# Recognition of an S4 domain-containing protein by an antibody Fv

The target was an RNA-binding S4 domain-containing protein from Alphaproteobacteria, or possibly one domain of it.

Target sequence: MRIDRYLHCIRLIKSRTQAQALIEEGRTRIDGKRVEKVSEPVRVGSTIALPLRGEVRVLRVLALPTRRGPAPEARACYEELPESRPVDGTERPQ

Starting antibody Fv: VH: EVQLVQSGAEVKKPGSSVKVSCKASGGNFRRYGISWVRQAPGQGLEWMGGINPRYGTTNYAQKFQGRVTITADESTSTAYMELSSLRSEDTAVYYCARTPPSMTFTPSKIDSWGQGTLVTVSS VL: NFMLTQPHSVSESPGKTVTISCTRSSGNSGVFHAYWYQQRPGSAPTTVIYRMGDRPSGVPDRFSGSIDSSSNSASLTISGLKTEDEADYYCQSIDYGKDTNVFGGGTKLTVL

Modelled complex:
């Protein structure tokens, strides 16, 4: 499944166009390897890292959705990993 | 290696409240969620709810909605579960458990368990 | 009503293989994830299988898991049974619609 469609279908990104723009910034990784094409395949068990709204989100792919469905359906397709953190790589002071 | 250490056993009367603590050590408290699971004598595991300490977001099982309050104190790396209006059916071992992070608390797998806290509710 | 059904008990001899089933109630569709926990008498549970057969560090490879979402079915398989495997085993899944964890009723494994 294409990464641009995957990110849209799991409801992390509002539109496929926005997903493509994010990937083209060159800061998205699959299994530690930088993604060069918006069509790069995603597989069950892959780890995706991407910067999103001031944080680095690190996800494990649990399933490949067939559509952009409701939020419960989308959440069943991935899990967050403990490597998720603020974009600067440090915890915010409290 | 993360350890979850819970407060000691308690004996309570019906109608009272109990507050169980769960101190996490050996990890980054903000990076993980904390769930609470109970087990009545001779019974199975029952999920009660959880918290994401980073965002303070909570999620409670419908059965316990209105009776359970889950909180976290980042400065002490401690989560708390308070159950009010206790009944004899609330006699159980209460476990805290660590879960993967989530920006909203979403129930998920459990990767680490506390030792359990026996709460006995007797008239 | 999202429910997980397990057999109450299973038994098998040392060195043999046992399979413990976990069935999600039939009114449910969509992706089925199952997680497995071992609880020895007097102890807290420990995680033995993440979804899709992943094992935490320190769990022997004789423990394996499988899931068939189309049949609402998950299984824990323990090969080369040892007396130390005698425990209660719980499956767990997620009701994403109600945003809750759901546990099966547990299975007592006896190693004779």
């Amino acid at each position: 499944m294409r990464i641009d469609r995957y990110l849209h279908c799991i409801r992390l990104i509002k539109s496929r166009t926005q997903a493509q723009a994010l990937i083209e910034e060159g800061r998205t990784r699959i299994d530690g390897k930088r993604v060069e094409k918006v069509s790069e395949p995603v597989r069950v068990g892959s780890t995706i890292a991407l910067p999103l709204r001031g944080e680095v989100r690190v996800l494990r792919v649990l399933a490949l959705p067939t559509r952009r469905g409701p939020a419960p359906e989308a959440r069943a397709c991935y899990e967050e990993l403990p490597e998720s953190r603020p974009v600067d790589g440090t915890e915010r002071p409290q | 290696e993360v350890q979850l250490v819970q407060s000691g056993a308690e004996v309570k009367k019906p109608g009272s409240s109990v507050k169980v603590s769960c101190k996490a050590s050996g990890g980054n408290f903000r990076r993980y969620g904390i769930s609470w699971v109970r087990q009545a004598p001779g019974q199975g595991l029952e999920w009660m709810g959880g918290i994401n300490p980073r965002y303070g977001t909570t999620n409670y099982a419908q059965k316990f909605q209105g009776r359970v309050t889950i909180t976290a104190d980042e400065s002490t790396s401690t989560a708390y579960m308070e159950l009010s209006s206790l009944r004899s059916e609330d006699t159980a071992v209460y476990y805290c458990a660590r879960t993967p992070p989530s920006m909203t608390f979403t129930p998920s797998k459990i990767d680490s368990w506390g030792q359990g806290t026996l709460v006995t509710v007797s008239s | 009503n999202f429910m997980l059904t397990q057999p109450h008990s299973v038994s098998e001899s040392p060195g043999k293989t046992v399979t413990i089933s976990c069935t999600r109630s039939s009114g449910n569709s969509g992706v089925f994830h199952a997680y497995w926990y071992q609880q020895r008498p007097g102890s807290a549970p420990t995680t033995v299988i993440y979804r899709m057969g992943d094992r935490p560090s320190g769990v022997p490879d004789r423990f394996s898991g499988s899931i068939d979402s189309s049949s609402n079915s998950a299984s824990l398989t323990i090969s080369g049974l040892k007396t130390e495997d005698e425990a209660d085993y719980y499956c767990q899944s997620i009701d994403y619609g109600k945003d809750t964890n759901v546990f099966g009723g547990g299975t007592k494994l006896t190693v004779l």

In the starting model, the site combined nonpolar residues (Val44, Leu62, Ala63), a helix bearing Pro72, Arg75 and Ala76, and a glutamate-rich stretch running onward from Glu79. Binder residues carry the prefix H: or L: for the heavy or light chain, and target residues carry none. Numbering is sequential along each chain rather than by an antibody scheme.

All structures and binding outcomes described here were computed, not measured. Each step mutated the best design so far, the incumbent, and was compared with it. Mutations were carried forward only when the design ranked better.

## 1. H:Pro101 and H:Met103

Glycine in place of H:Pro101 and phenylalanine in place of H:Met103 left predicted affinity about the same. In the third heavy-chain loop, the proline had rested against Glu80, Leu81 and Pro82, and the methionine against Arg57. Neither replacement held a lasting contact, and H:Arg54 lost its salt bridge to Glu91, suggesting that these interactions contributed little.

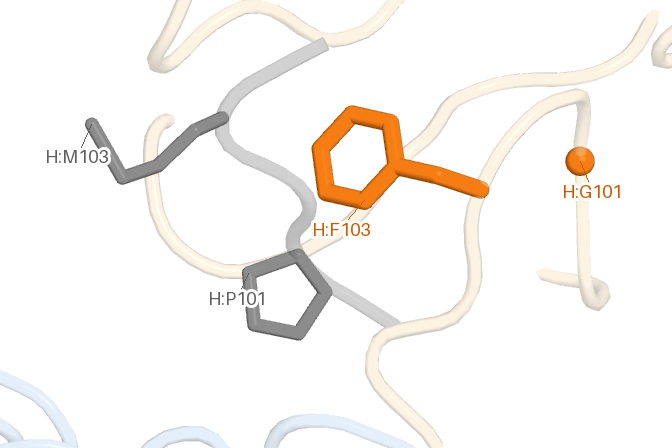
Glycine in place of H:Pro101 and phenylalanine in place of H:Met103, with the old binder overlaid on the new pose, old side chains gray and new ones orange; target residues, blue in close-ups, are too distant to appear here. Each close-up shows one of several predicted models, with close polar atoms joined by dashes; the text follows the consensus of the predictions, so the two can differ.

## 2. L:Asp54

With isoleucine in place of L:Asp54, the design ranked about level with the incumbent. Neither side chain engaged the target steadily from this position in the second light-chain loop. H:Arg30 and H:Arg54 lost their salt bridges to Glu91, which again appeared to be a dispensable partner.

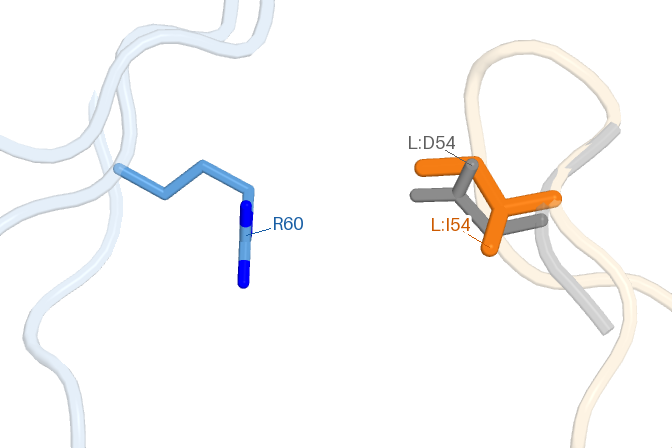
Isoleucine in place of L:Asp54, shown with target Arg60.

## 3. H:Arg54 and L:Tyr96

Asparagine in place of H:Arg54, together with isoleucine in place of L:Tyr96, was predicted to impair binding severely. The arginine had paired with Glu55 and Glu91 and lain against Pro86. The tyrosine had covered Pro72, Arg75 and Ala76, with a backbone hydrogen bond to Arg75. The variant could not be placed reliably on the target. Losing a broad aromatic surface against the helix was a plausible cause, though inseparable from the loss of the arginine.

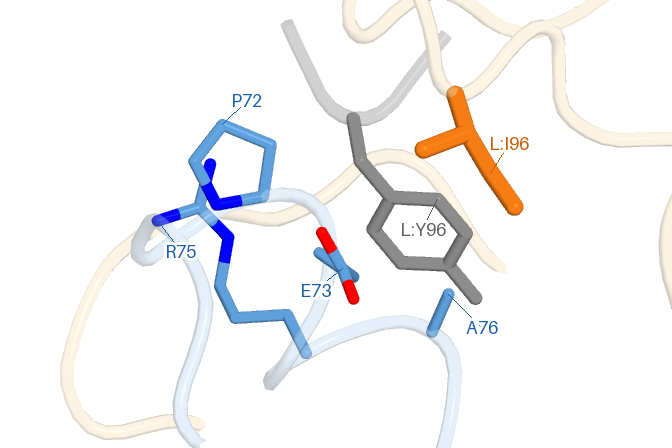
Isoleucine in place of L:Tyr96, with target Pro72, Glu73, Arg75 and Ala76.

## 4. L:His33, L:Arg51 and L:Tyr96

This step put tyrosine in place of L:His33, methionine in place of L:Arg51 and glutamine in place of L:Tyr96, and it ranked far worse. The histidine had hydrogen-bonded to the Ala76 backbone, the arginine had paired with Glu79, and both had leaned on Leu62. With the ring of L:Tyr96 also gone from the helix, no dependable binding geometry emerged, and no single mutation could be blamed.

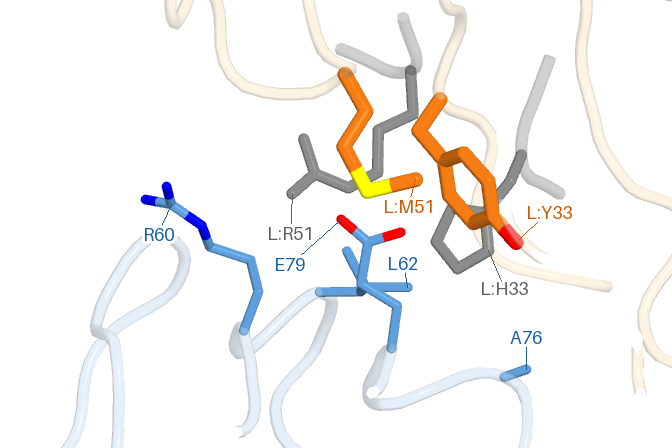
Methionine in place of L:Arg51 and tyrosine in place of L:His33, with target Arg60, Leu62, Ala76 and Glu79.

## 5. H:Tyr32, H:Arg54 and H:Pro101

With arginine in place of H:Tyr32, isoleucine in place of H:Arg54 and leucine in place of H:Pro101, predicted affinity was lower. The tyrosine's packing against Pro82 disappeared, as did the salt bridges from H:Arg54, and the leucine only grazed Glu80 as the binder shifted. Since H:Pro101 had seemed expendable in step 1, the other two losses were the likelier causes.

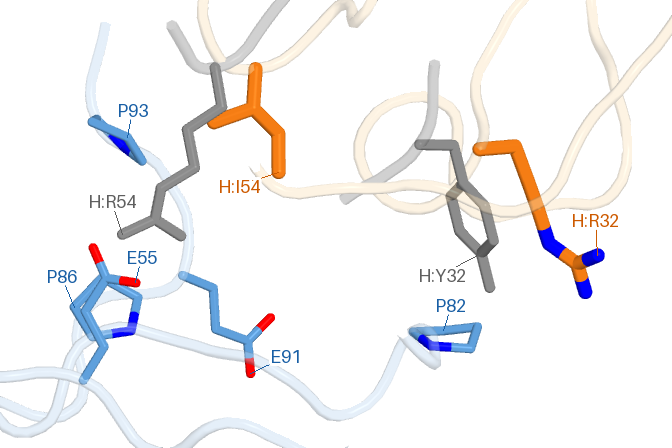
Isoleucine in place of H:Arg54 and arginine in place of H:Tyr32, with target Glu55, Pro82, Pro86 and Glu91.

## 6. H:Lys109, L:His33 and L:Gly97

Arginine in place of H:Lys109, asparagine in place of L:His33 and serine in place of L:Gly97 were predicted to improve binding, and all three entered the incumbent. The arginine preserved the salt bridge to Glu79. The asparagine left Leu62 but kept the hydrogen bond to the Ala76 backbone, while the serine, like the glycine, brushed Pro72.

The binder resettled so that L:Tyr35 hydrogen-bonded to Glu79 and H:Arg31 reached Pro86 and the Ser84 backbone, although two bridges to Glu91 were lost. Fuller coordination of the Glu79 carboxylate may have helped, but the credit could not be divided.

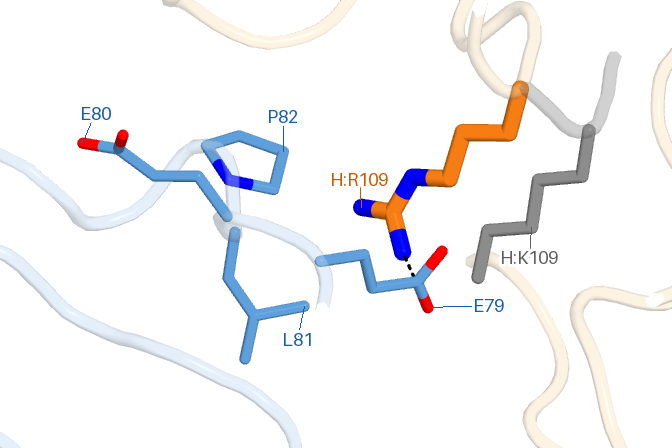
Arginine in place of H:Lys109, with target Glu79, Glu80, Leu81 and Pro82.

## 7. L:Tyr35

Arginine in place of L:Tyr35 ranked worse. The hydrogen bond to Glu79 became a salt bridge, and packing was gained at Leu81 and Leu62 but lost at Pro86. These contacts did not readily explain the decline. Glu79 already had H:Arg109 as a partner, so another cation may not have repaid the cost of shedding its water.

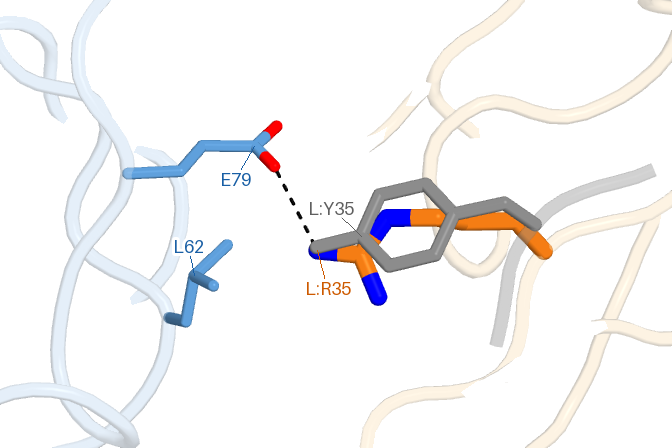
Arginine in place of L:Tyr35, with target Leu62 and Glu79.

## 8. H:Arg31 and L:Val31

Serine in place of H:Arg31 and tryptophan in place of L:Val31, in the first loop of each chain, gave much lower predicted affinity. The arginine had reached Ser84, Arg85 and Pro86, whereas the short serine merely skimmed Pro82. Tryptophan met Ala63 and Ala76 as valine had, but the binder moved. Lost reach, added bulk or both could have been responsible.

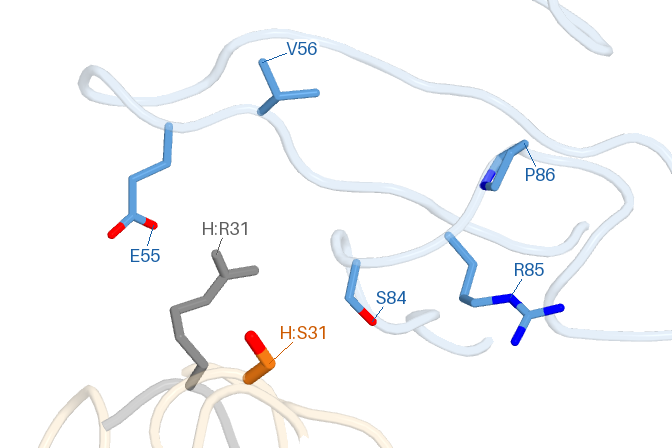
Serine in place of H:Arg31, with target Glu55, Val56, Ser84, Arg85 and Pro86.

## 9. H:Arg30 and L:Asp54

The design with asparagine in place of H:Arg30 and glutamate in place of L:Asp54 ranked better and became the incumbent. Neither heavy-chain residue had a persistent partner. L:Asp54 had by now formed a salt bridge with Arg60, which glutamate retained despite lying near the like charge of Glu79. Elsewhere, H:Pro100 gained Leu81 and H:Arg31 released Ser84 and Pro86. The longer acid perhaps reached Arg60 more comfortably, but the contacts gave no clear explanation.

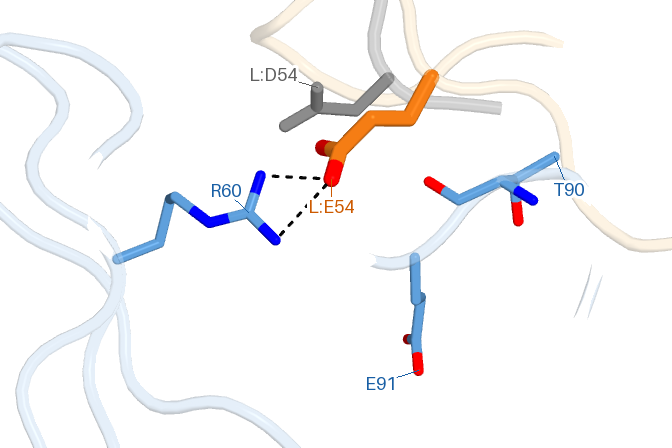
Glutamate in place of L:Asp54, with target Arg60, Thr90 and Glu91.

## 10. H:Pro101

With methionine in place of H:Pro101, predicted affinity was higher, and the mutation was kept. The proline had only light contact with Glu80, Leu81 and Pro82, and the methionine grazed Glu80 alone. No new contact accounted for the gain. Releasing proline's backbone constraint may have helped the loop settle, although glycine and leucine, each alongside other mutations, had brought no benefit.

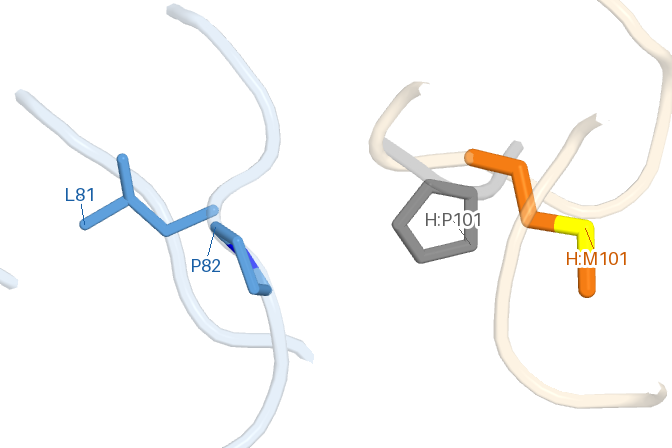
Methionine in place of H:Pro101, with target Leu81 and Pro82.

## 11. H:Pro100, H:Met103 and L:Met52

Arginine in place of H:Pro100, serine in place of H:Met103 and asparagine in place of L:Met52 were predicted to impair binding. The proline had spanned Glu80, Leu81 and Pro82, of which arginine retained only Pro82. The asparagine gave up methionine's hold on Val44, Arg60 and Leu62. As the binder shifted, the serine met Arg75 and L:Tyr35 parted from Glu79. Reduced nonpolar packing by both chains was a likely cause.

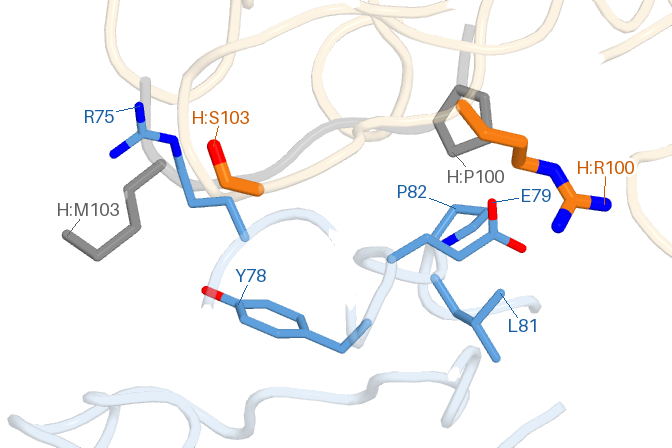
Arginine in place of H:Pro100 and serine in place of H:Met103, with the old binder overlaid on the new pose beside target Arg75, Tyr78, Glu79, Leu81 and Pro82.

## 12. H:Met103

Threonine in place of H:Met103 left the ranking essentially unchanged. Glancing contact with Arg53 and Glu55 gave way to equally faint contact with Arg57, as might be expected of a tolerant position at the rim of the interface.

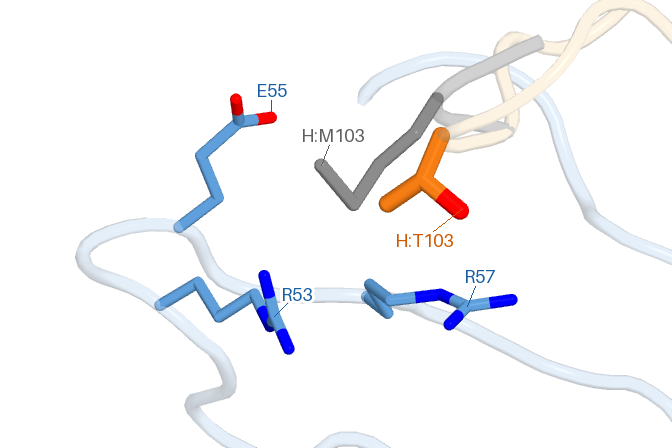
Threonine in place of H:Met103, with target Arg53, Glu55 and Arg57.

## 13. L:Val31

Phenylalanine in place of L:Val31 sharply lowered predicted affinity. Valine had sat against Ala63 and Ala76, whereas the ring lay against Leu62 and Ala63. L:Asn33 lost its hydrogen bond to Ala76, and packing on Leu81 and Arg60 lapsed, although L:Arg51 gained a salt bridge to Glu79. Together with the tryptophan of step 8, this suggested a space too tight for an aromatic ring.

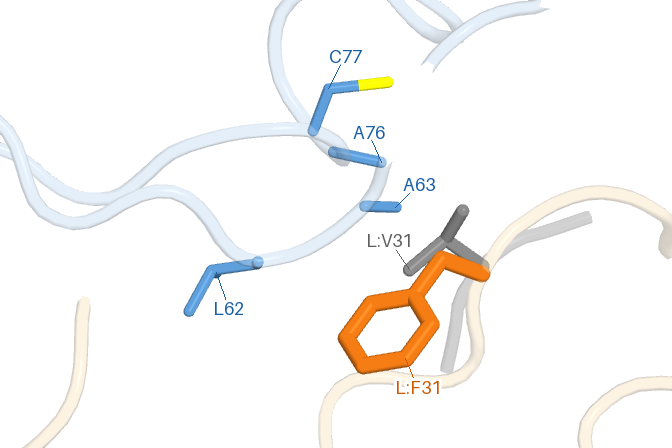
Phenylalanine in place of L:Val31, with target Leu62, Ala63, Ala76 and Cys77.

## 14. L:Asn33 and L:Asp99

Methionine in place of L:Asn33, with tyrosine in place of L:Asp99, ranked far worse. The original residues had gripped the helix through a hydrogen bond to the Ala76 backbone and a salt bridge to Arg75. Methionine lacks the amide and tyrosine the charge, which may explain why the variant found no well-defined position on the target.

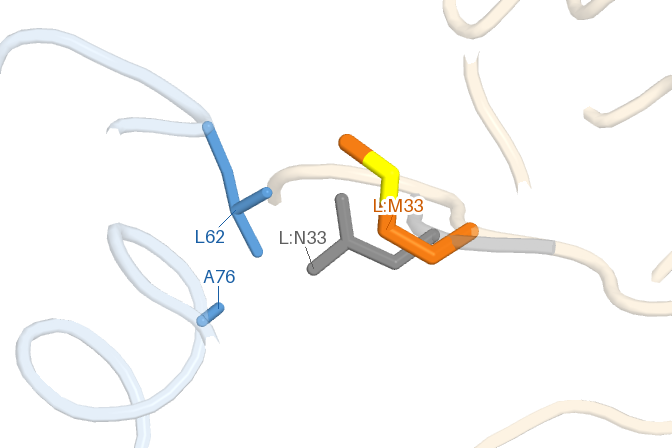
Methionine in place of L:Asn33, with target Leu62 and Ala76.

## 15. H:Arg109 and L:Met52

Tyrosine in place of H:Arg109 and asparagine in place of L:Met52 were predicted to impair binding greatly. Tyrosine lay against Glu79 but could not balance its charge, and the asparagine only brushed Val44, Val61 and Leu62. The lost ion pair and the weakened nonpolar contact probably both contributed.

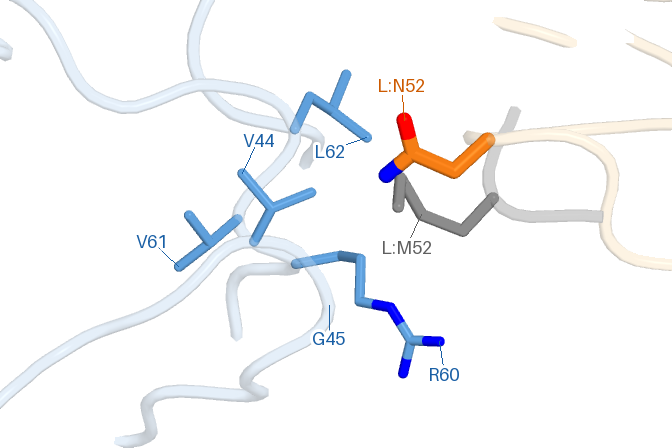
Asparagine in place of L:Met52, with target Val44, Gly45, Arg60, Val61 and Leu62.

## 16. H:Met101 and L:Met52

When serine was put in place of H:Met101 and asparagine in place of L:Met52, predicted affinity was lower. Serine grazed Glu80 much as methionine had, while the short, polar asparagine again only skimmed the patch around Val44 and Leu62. Every design bearing this asparagine had ranked worse, suggesting a preference for a nonpolar side chain, though the mutation was never tested alone.

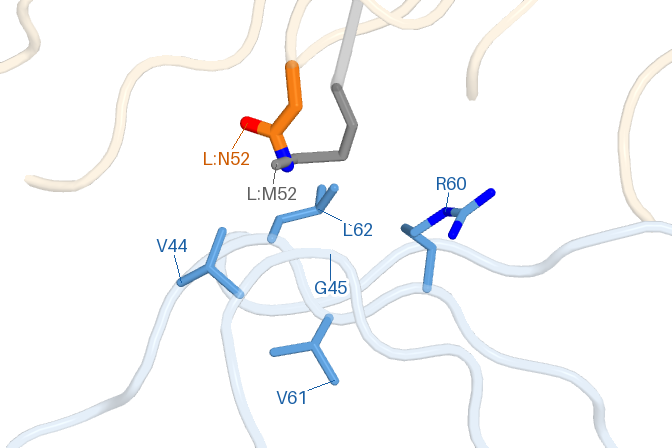
Asparagine in place of L:Met52, beside target Val44, Gly45, Arg60, Val61 and Leu62.

## 17. H:Arg31, H:Arg109 and L:Tyr35

Histidine in place of H:Arg31, glutamine in place of H:Arg109 and phenylalanine in place of L:Tyr35 produced a design that ranked far worse. H:Arg31 had by now paired with Glu83, but histidine scarcely reached Pro82. Glu79 lost both the charge of H:Arg109 and the hydroxyl of L:Tyr35. The binder shifted, and a new bridge from L:Arg51 to Glu79 apparently could not offset the combined losses.

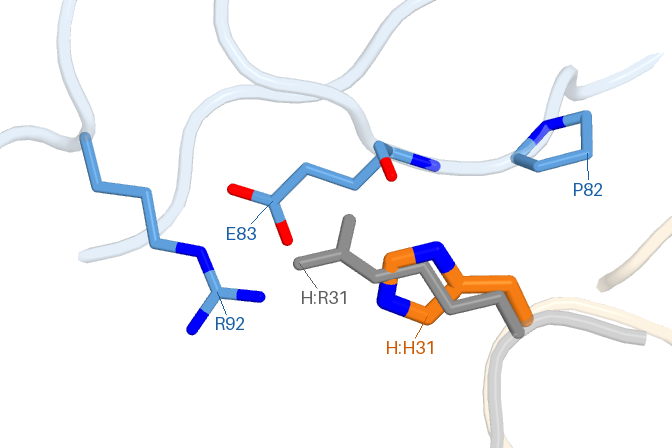
Histidine in place of H:Arg31, with the old binder overlaid on the new pose beside target Pro82, Glu83 and Arg92.

## The final design and the target's preferences

The best design was the incumbent from step 10, which ranked far better than the start and had a confidently predicted interface. It carried H:Asn30, H:Met101, H:Arg109, L:Asn33, L:Glu54 and L:Ser97.

Final antibody Fv: VH: EVQLVQSGAEVKKPGSSVKVSCKASGGNFNRYGISWVRQAPGQGLEWMGGINPRYGTTNYAQKFQGRVTITADESTSTAYMELSSLRSEDTAVYYCARTPMSMTFTPSRIDSWGQGTLVTVSS VL: NFMLTQPHSVSESPGKTVTISCTRSSGNSGVFNAYWYQQRPGSAPTTVIYRMGERPSGVPDRFSGSIDSSSNSASLTISGLKTEDEADYYCQSIDYSKDTNVFGGGTKLTVL

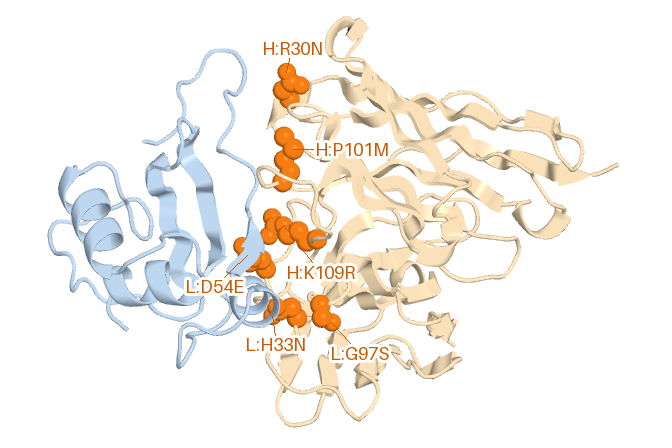
The final complex, with the target pale blue, the binder pale orange and side chains that differ from the start as orange spheres.

The predictions favored a binder that met Glu79 with one cation, H:Arg109, and one neutral hydrogen-bond donor, L:Tyr35. Along the helix, they favored an aromatic ring at L:Tyr96, a compact donor at L:Asn33 for the Ala76 backbone, and an acid at L:Asp99 for Arg75. Further charge pairs joined L:Glu54 to Arg60, H:Arg31 to Glu83 and H:Arg54 to Glu55. Nonpolar packing came from the small L:Val31 at Ala63 and Ala76, the longer L:Met52 at Val44 and Leu62, and H:Pro100 and H:Tyr32 around Pro82. Most of these preferences were inferred from combined mutations, although H:Met101 outranked proline on its own.

H:Met103 and the bridges to Glu91 appeared to matter little. The predictions argued against aromatic bulk in place of L:Val31, an extra cation in place of L:Tyr35, a short polar residue in place of L:Met52, and removal of the polar partners of Arg75, Ala76 and Glu79.